Changing a helical minibinder step by step against HPr

The target is the phosphocarrier protein HPr from Psittacicella.

Target sequence: MTVSKDLIITAPHGIHMRPATAFAKAAKEFESKVTITAAGETVSAKSPVKIISLNLAKDTAITLTCDGADEEKALETLSALINTLE

Starting binder sequence: NEENMSEEERLERELRRAKEHLRRLKIILRNVIRRLRRLGSSASEELREFFRLVIEEIRRTIRRIRRLERALQ

Folding the sequences together gives this model.
Amino acid sequence: MTVSKDLIITAPHGIHMRPATAFAKAAKEFESKVTITAAGETVSAKSPVKIISLNLAKDTAITLTCDGADEEKALETLSALINTLE
Amino acid sequence: NEENMSEEERLERELRRAKEHLRRLKIILRNVIRRLRRLGSSASEELREFFRLVIEEIRRTIRRIRRLERALQ
Repeated sequence: MTVSKDLIITAPHGIHMRPATAFAKAAKEFESKVTITAAGETVSAKSPVKIISLNLAKDTAITLTCDGADEEKALETLSALINTLE
Repeated sequence: NEENMSEEERLERELRRAKEHLRRLKIILRNVIRRLRRLGSSASEELREFFRLVIEEIRRTIRRIRRLERALQ
């Protein structure tokens, strides 16, 4: 089973090295597979390099997807987290 | 054949995506190298580790590209 949520990146400078690293670390705490999709590209959110490769600027629409035993907790936690990082 | 064209088209799309990913990684690598050169011995371990992860992802992507090229030829 898979759960997803659509979000808008509100961080003024987007998701660069520090927020990408912090997010990937948080995602690694969950057993679920965690992916981010932007503009038709999907990457693992457990890799800061892959997150940065999406070039997530402010106002970019993304879909956060979690698939696994803890998918709902992962989605709730990570969707609340992504726009708090700076 | 239509079935063969569809599979070949899928592989070509995957190859195009892999090449675009590699292009983005090269830009990321250039920016990281620029930061490492500017900071020298003052560069953080976080930045050095990120550099290593970028290199690893580039190598992985090159291997994927070569596999896809072989599958199309």

Every structure and every effect on binding described here is a computational prediction, not a measurement.

The first step makes the change E57→Q in the starting binder, and it is predicted to hurt binding badly. In the starting model, E57 sits on the binder's second helix and lies against target V49 and K50. With glutamine there, the binder can no longer be placed on the target with confidence. Glutamine is nearly the same size as glutamate but has no charge, so a reasonable inference is that the negative charge matters beside the positive lysine. The starting design remains the template, meaning the best design so far, on which each new change is made and against which it is judged.

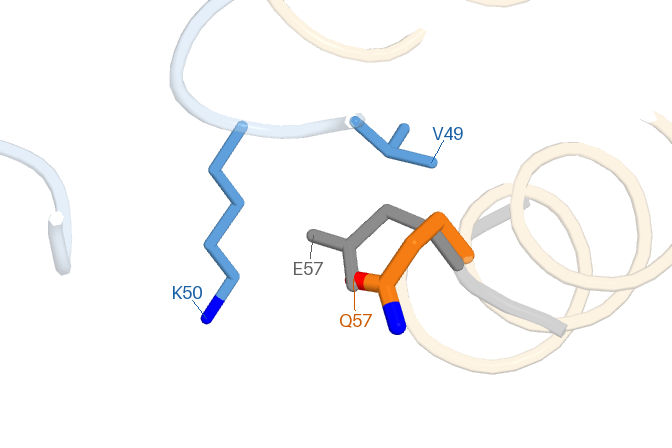
Binder E57→Q beside target V49 and K50, with the variant laid onto the earlier design's pose, the old side chain in gray, the new one in orange and target residues in blue. Only one of the repeated predictions is pictured each time, with dashes for its possible hydrogen bonds; some don't hold up in repeat predictions, and the text doesn't count them.

The next variant combines R24→Y and F50→W, and its predicted affinity falls far below the template's. R24, on the binder's first helix, donates a hydrogen bond to the backbone of target S53. F50, on the second helix, rests in a hydrophobic patch formed by target M17, P48, V49 and I52. The variant has no reliable bound position. Tyrosine may be unable to reproduce the arginine's hydrogen bond, and tryptophan may be too large for the patch, but the paired changes cannot be judged separately. Both are dropped.

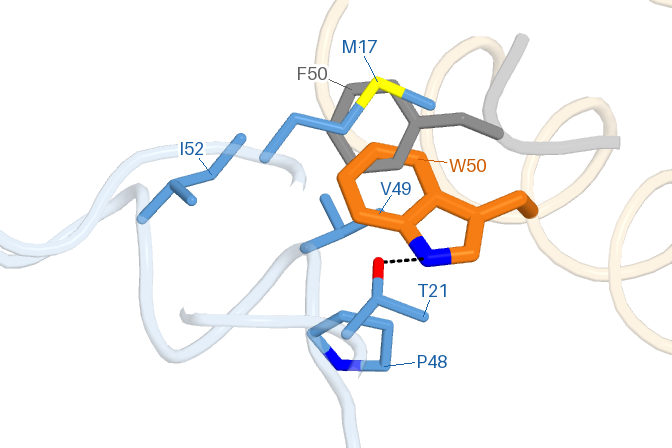
Binder F50→W with target M17, T21, P48, V49 and I52.

Carrying L29→H and V54→A, the binder is predicted to bind worse than the template. Binder V54 touches target V49, whereas L29, on the first helix, has no lasting contact with the target. How the variant docks is uncertain. Alanine would offer V49 less nonpolar surface, and a polar histidine in place of leucine might disturb the binder's own packing. Either could account for the loss, and the template stays as it is.

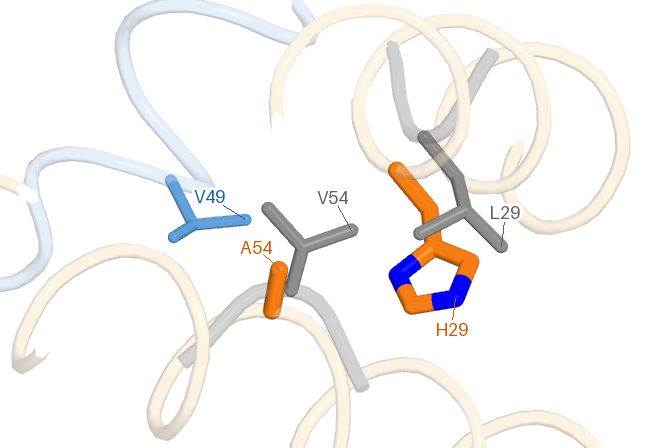
Binder V54→A and L29→H, with target V49.

With L53→Q and I62→R, both on the binder's second helix, the computed verdict is that binding worsens. L53 only grazes target P48 and V49, and I62 makes no consistent contact. The variant yields no dependable model of the complex. Both changes replace a hydrophobic side chain with a polar one, which can affect a helical fold as well as an interface, but the old contacts do not reveal which is responsible. The pair is not kept.

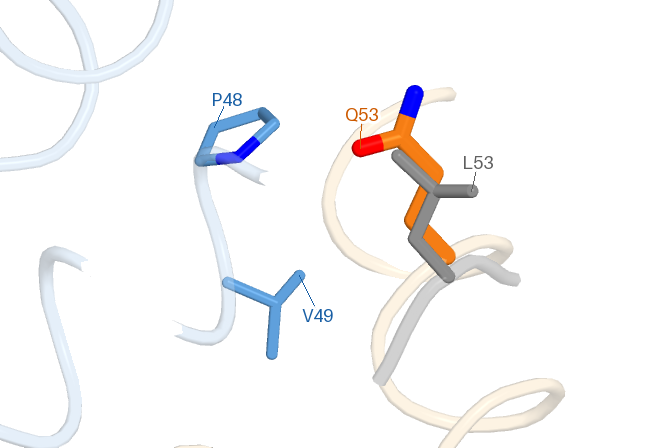
Binder L53→Q near target P48 and V49.

Binding is next evaluated for I28→V with L53→H, a combination predicted to hurt it severely. In the template, I28 on the first helix rests against target I52 and S53, while L53 lies at the fringe of target P48 and V49. Again the bound arrangement is too uncertain to read. Valine shortens one side chain by a carbon, and histidine puts a rigid, polar ring at the edge of a nonpolar patch. This step alone cannot divide the blame, and the template is unchanged.

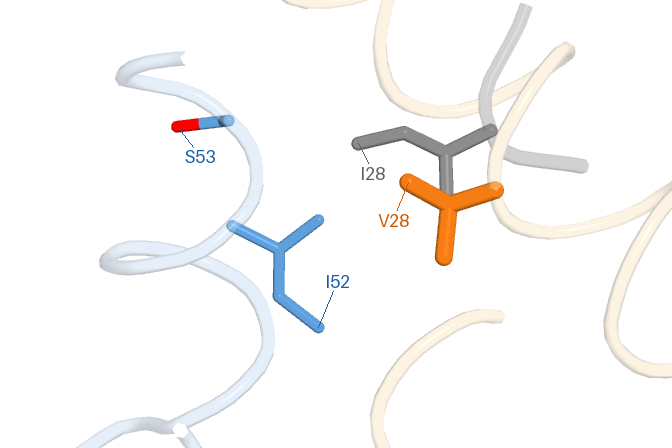
Binder I28→V with target I52 and S53.

The following variant pairs L25→V with L53→Q, and predicted affinity rises far above the template's. On the binder's first helix, L25 only brushes target V49, but V25 sits firmly against it. Q53 remains as marginal to target P48 and V49 as the leucine was. A smaller side chain can make a better contact if it lets two surfaces settle together, and that may be what happens at position 25. Neither change is tested alone, however, so the gain belongs to the pair. It does show that Q53, which was part of a weaker variant alongside I62→R, can be accommodated. The design with V25 and Q53 becomes the template.

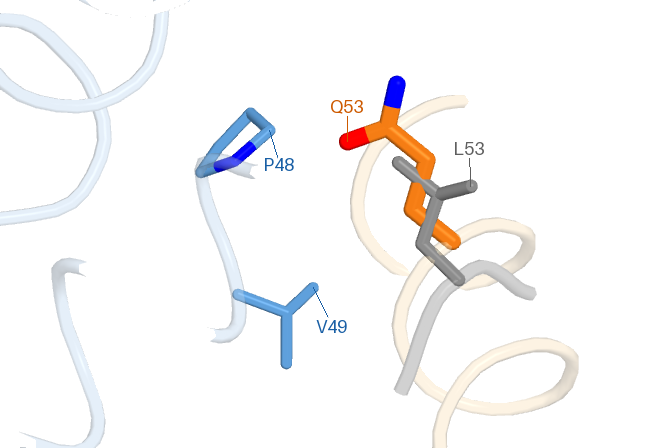
Binder L53→Q beside target P48 and V49.

Carrying E46→D and E57→Q, the binder is expected to bind far worse than this new template. E46, on the second helix, touches target M17 and forms a salt bridge with target R18, while E57 still lies against target V49 and K50. The variant cannot be docked with any certainty. Aspartate keeps the charge at position 46 but has less reach, which could strain the salt bridge. Because E57→Q was already very damaging by itself in the earlier template, it may explain the whole loss, leaving the effect of aspartate unknown. Neither change is carried forward.

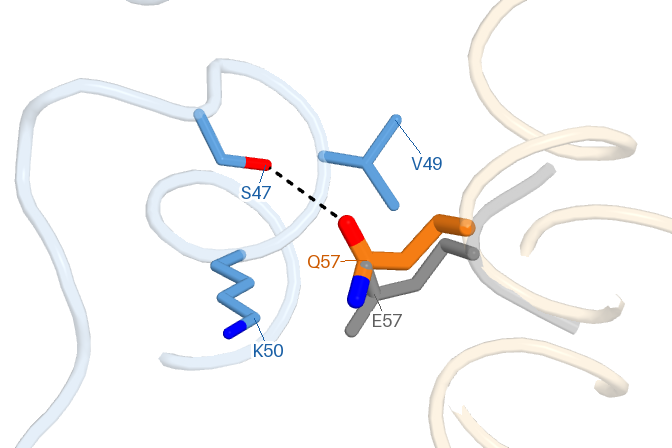
Binder E57→Q with target S47, V49 and K50.

For F50→M alone, the predicted verdict is much weaker binding. In the current template, the binder's phenylalanine contacts target M17, V49 and I52. Methionine keeps M17 and I52 and reaches P48, but loses V49, and binder E46 also loses its contact with M17. Hydrophobic character alone is evidently not enough. The broad, rigid ring probably fills this patch in a way that a slim, flexible chain cannot. F50 stays.

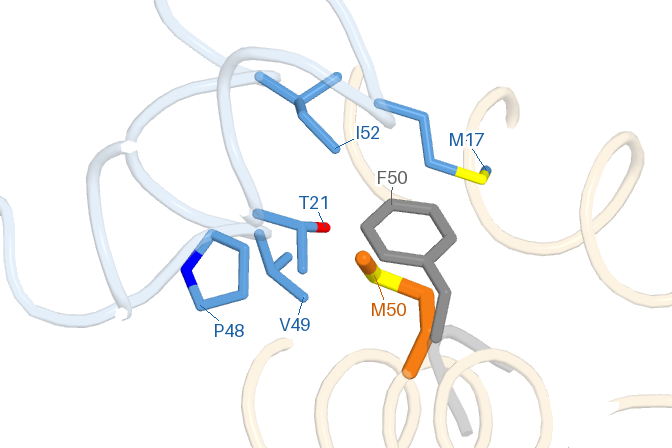
Binder F50→M among target M17, T21, P48, V49 and I52.

Another change at the same position, F50→Y, is predicted to hurt binding greatly. Tyrosine touches the same target residues as phenylalanine, M17, V49 and I52, so the contacts do not explain the result. One possibility is that the added hydroxyl is crowded, or is buried without a hydrogen-bond partner. Taken with methionine, this suggests that the site prefers both the shape of the ring and its wholly nonpolar surface. The template keeps phenylalanine.

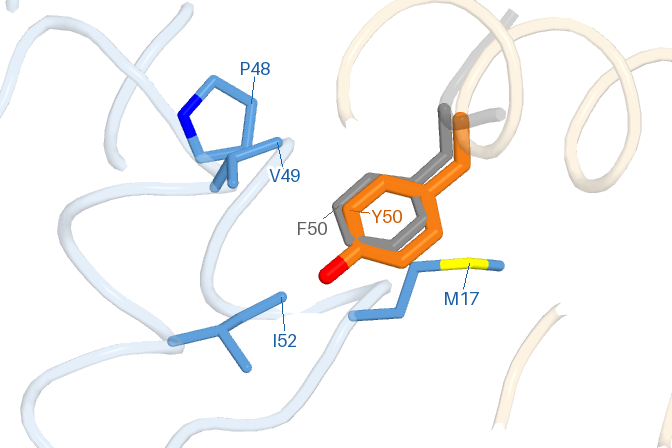
Binder F50→Y among target M17, P48, V49 and I52.

With H21→L on the binder's first helix, computed affinity increases relative to the template. The histidine makes only glancing contact with target K50 and S53, whereas leucine nestles against K50. Elsewhere, binder R24 regains its hydrogen bond to the backbone of target S53, and binder E57 gains a salt bridge with K50. Lysine has a long hydrocarbon stem beneath its charged tip, so leucine plausibly supports the stem while glutamate pairs with the tip. L21 joins the template.

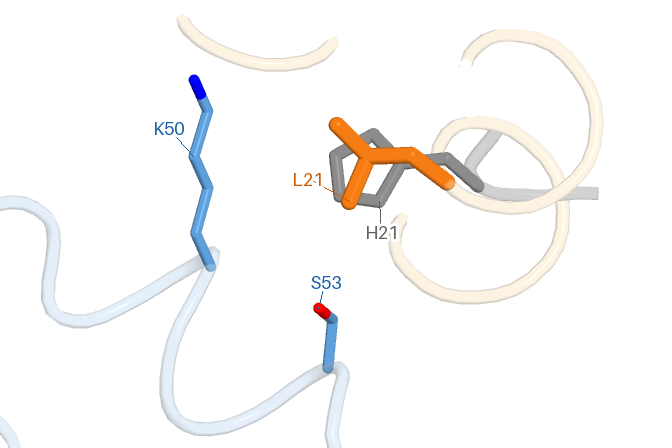
Binder H21→L with target K50 and S53.

Carrying I28→V on its own, the binder is predicted to bind better than the template. Valine touches target I52 and S53 just as isoleucine does, so the contacts offer no clear reason, though the shorter side chain may fit more comfortably. The same change appeared earlier in a far weaker variant together with L53→H. That loss may have come from the histidine or from the different template, which shows why a change is worth testing alone. V28 is carried forward.

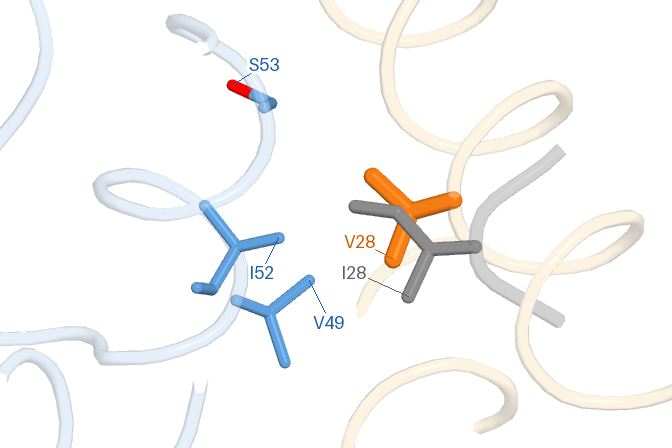
Binder I28→V with target V49, I52 and S53.

For N4→G, the modelled verdict is that binding holds about steady. The position is in a loop at the binder's N-terminus, and neither residue makes a lasting contact with the target. Glycine adds backbone flexibility, apparently with little consequence here. The template retains N4.

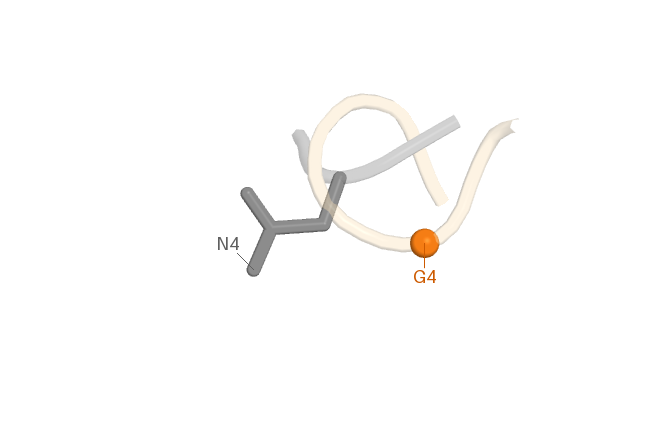
Binder N4→G, with no target residue close enough to be drawn.

Binding is then evaluated for S42→G, which is predicted neither to help nor to hurt appreciably. This residue lies in the loop joining the binder's helices and does not engage the target before or after the change. Glycine often suits turns, but it brings no evident advantage in this one, and S42 remains.

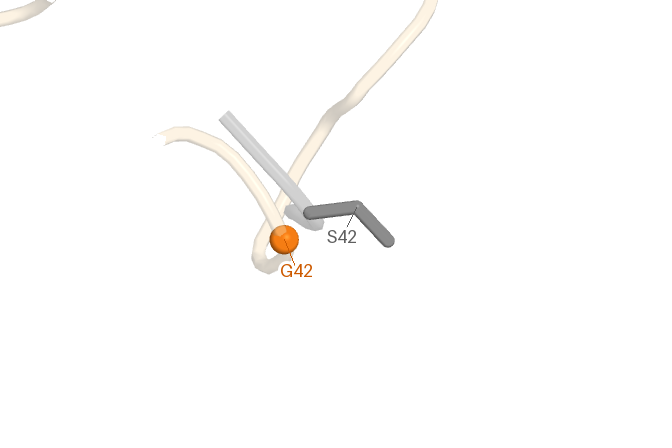
Binder S42→G, with no target residue near enough to show.

In the R13→L variant, predicted affinity roughly matches the template's. Position 13 is on the first helix, but neither arginine nor leucine has a consistent partner on the target. Unlike the leucine at position 21, this one adds hydrophobic surface with no part of the target to cover. The change is not adopted.

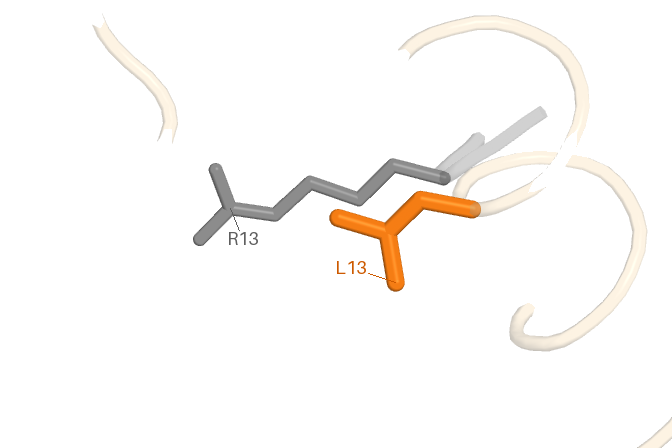
Binder R13→L, with no target residue within drawing range.

Carrying L21→V, the binder is expected to bind worse than the template. Leucine lies snugly against target K50, while the shorter valine only skims it. Binder R24 gains a contact with target E41, and binder E57 gains a hydrogen bond to target S47, but these do not make up the difference. Histidine and valine both touch K50 lightly and both fare worse than leucine, which suggests that this position needs a nonpolar side chain with enough reach. L21 stays.

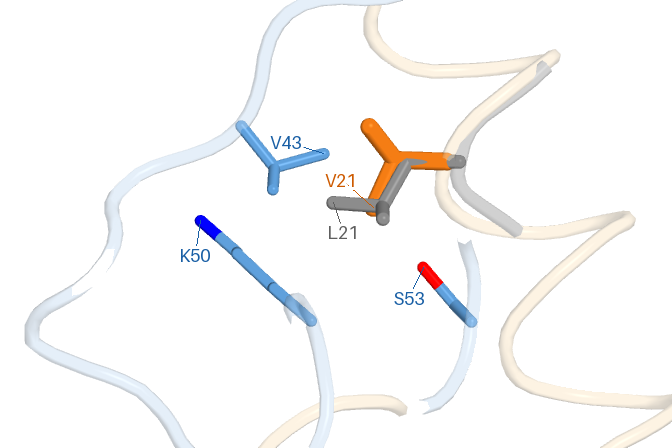
Binder L21→V with target V43, K50 and S53.

For E8→R together with S41→R, computed binding is essentially steady. Position 8 is near the start of the binder's first helix, and position 41 is in the connecting loop. Neither holds a contact with the target, before or after. The pair makes the binder more positive overall, but charge added away from the interface seems to matter little here. The template is unchanged.

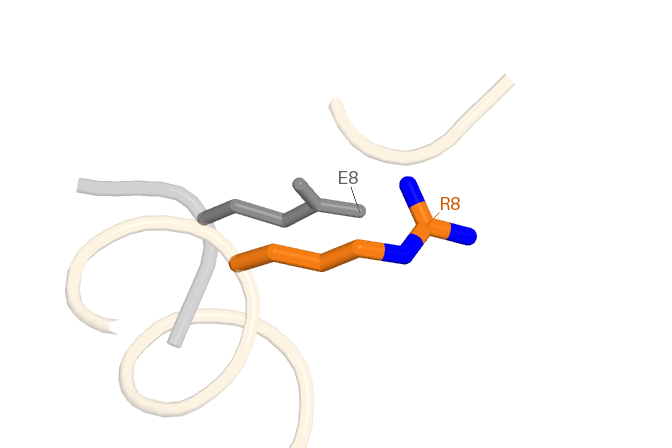
Binder E8→R, with no target residue close enough to appear.

The change E57→W is predicted to hurt binding drastically. In the template, the binder's glutamate lies against target V49 and K50 and forms a salt bridge with the lysine. With tryptophan, no trustworthy bound arrangement emerges. The large ring could crowd the site, but the similarly sized glutamine also fared very badly in place of glutamate, so loss of the negative charge is the simplest explanation for both. E57 is retained.

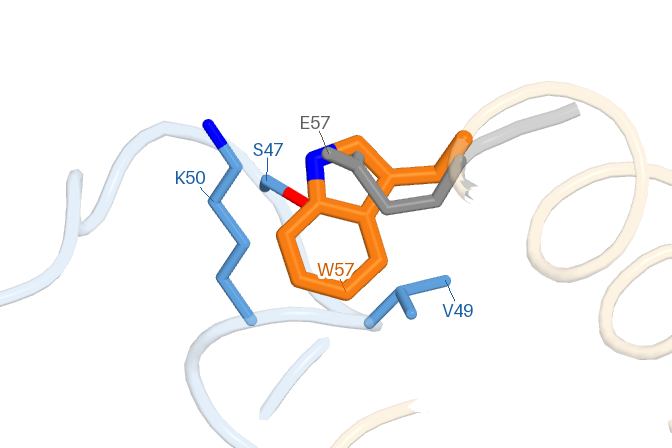
Binder E57→W with target S47, V49 and K50, the variant laid onto the earlier design's pose.

With E7→P, predicted affinity is about level with the template's. Neither residue makes regular contact with the target. Proline usually disrupts a helix, but position 7 lies at the very beginning of the binder's first helix, where it is more easily tolerated. The change is not kept.

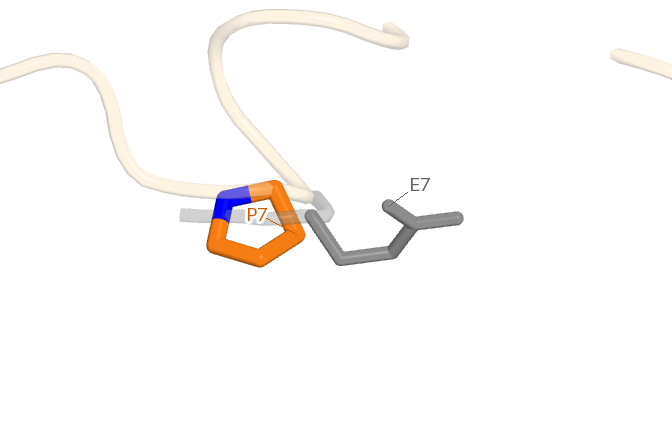
Binder E7→P, with no target residue close enough to include.

The best design overall carries H21→L, L25→V, I28→V and L53→Q. It is predicted to bind far better than the starting binder, and its interface is modelled with confidence.

Final binder sequence: NEENMSEEERLERELRRAKELLRRVKIVLRNVIRRLRRLGSSASEELREFFRQVIEEIRRTIRRIRRLERALQ

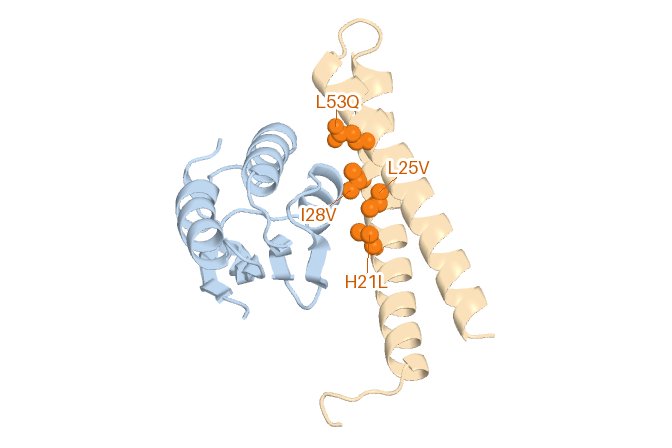
The whole final complex, with the target in pale blue, the binder in pale orange and the side chains that differ from the start as orange spheres.

Against this HPr, the predictions favor a closely fitted nonpolar center flanked by acidic side chains. Binder F50 covers target M17, P48, V49 and I52, and phenylalanine is preferred there to methionine or tyrosine. Binder V25 and V54 meet target V49, and V28 meets target I52 and S53. Valine is favored over isoleucine at position 28, while V25 is supported only in combination with the peripheral Q53. Position 21 does best with leucine, which is long enough to lie against target K50.

Around that center, the models favor glutamate at binder position 57 to pair with target K50. They also show binder E46 bridging to target R18 and binder R24 hydrogen bonding to the backbone of target S53, though neither residue was changed alone. Binder E20 lies against target E41, a meeting of like charges that remains untested. The changes to avoid, according to the predictions, are removing the charge at 57, replacing the plain aromatic ring at 50 and shortening the leucine at 21. The changes tried in the binder's loops and near its N-terminus, away from the target, offer no predicted gain.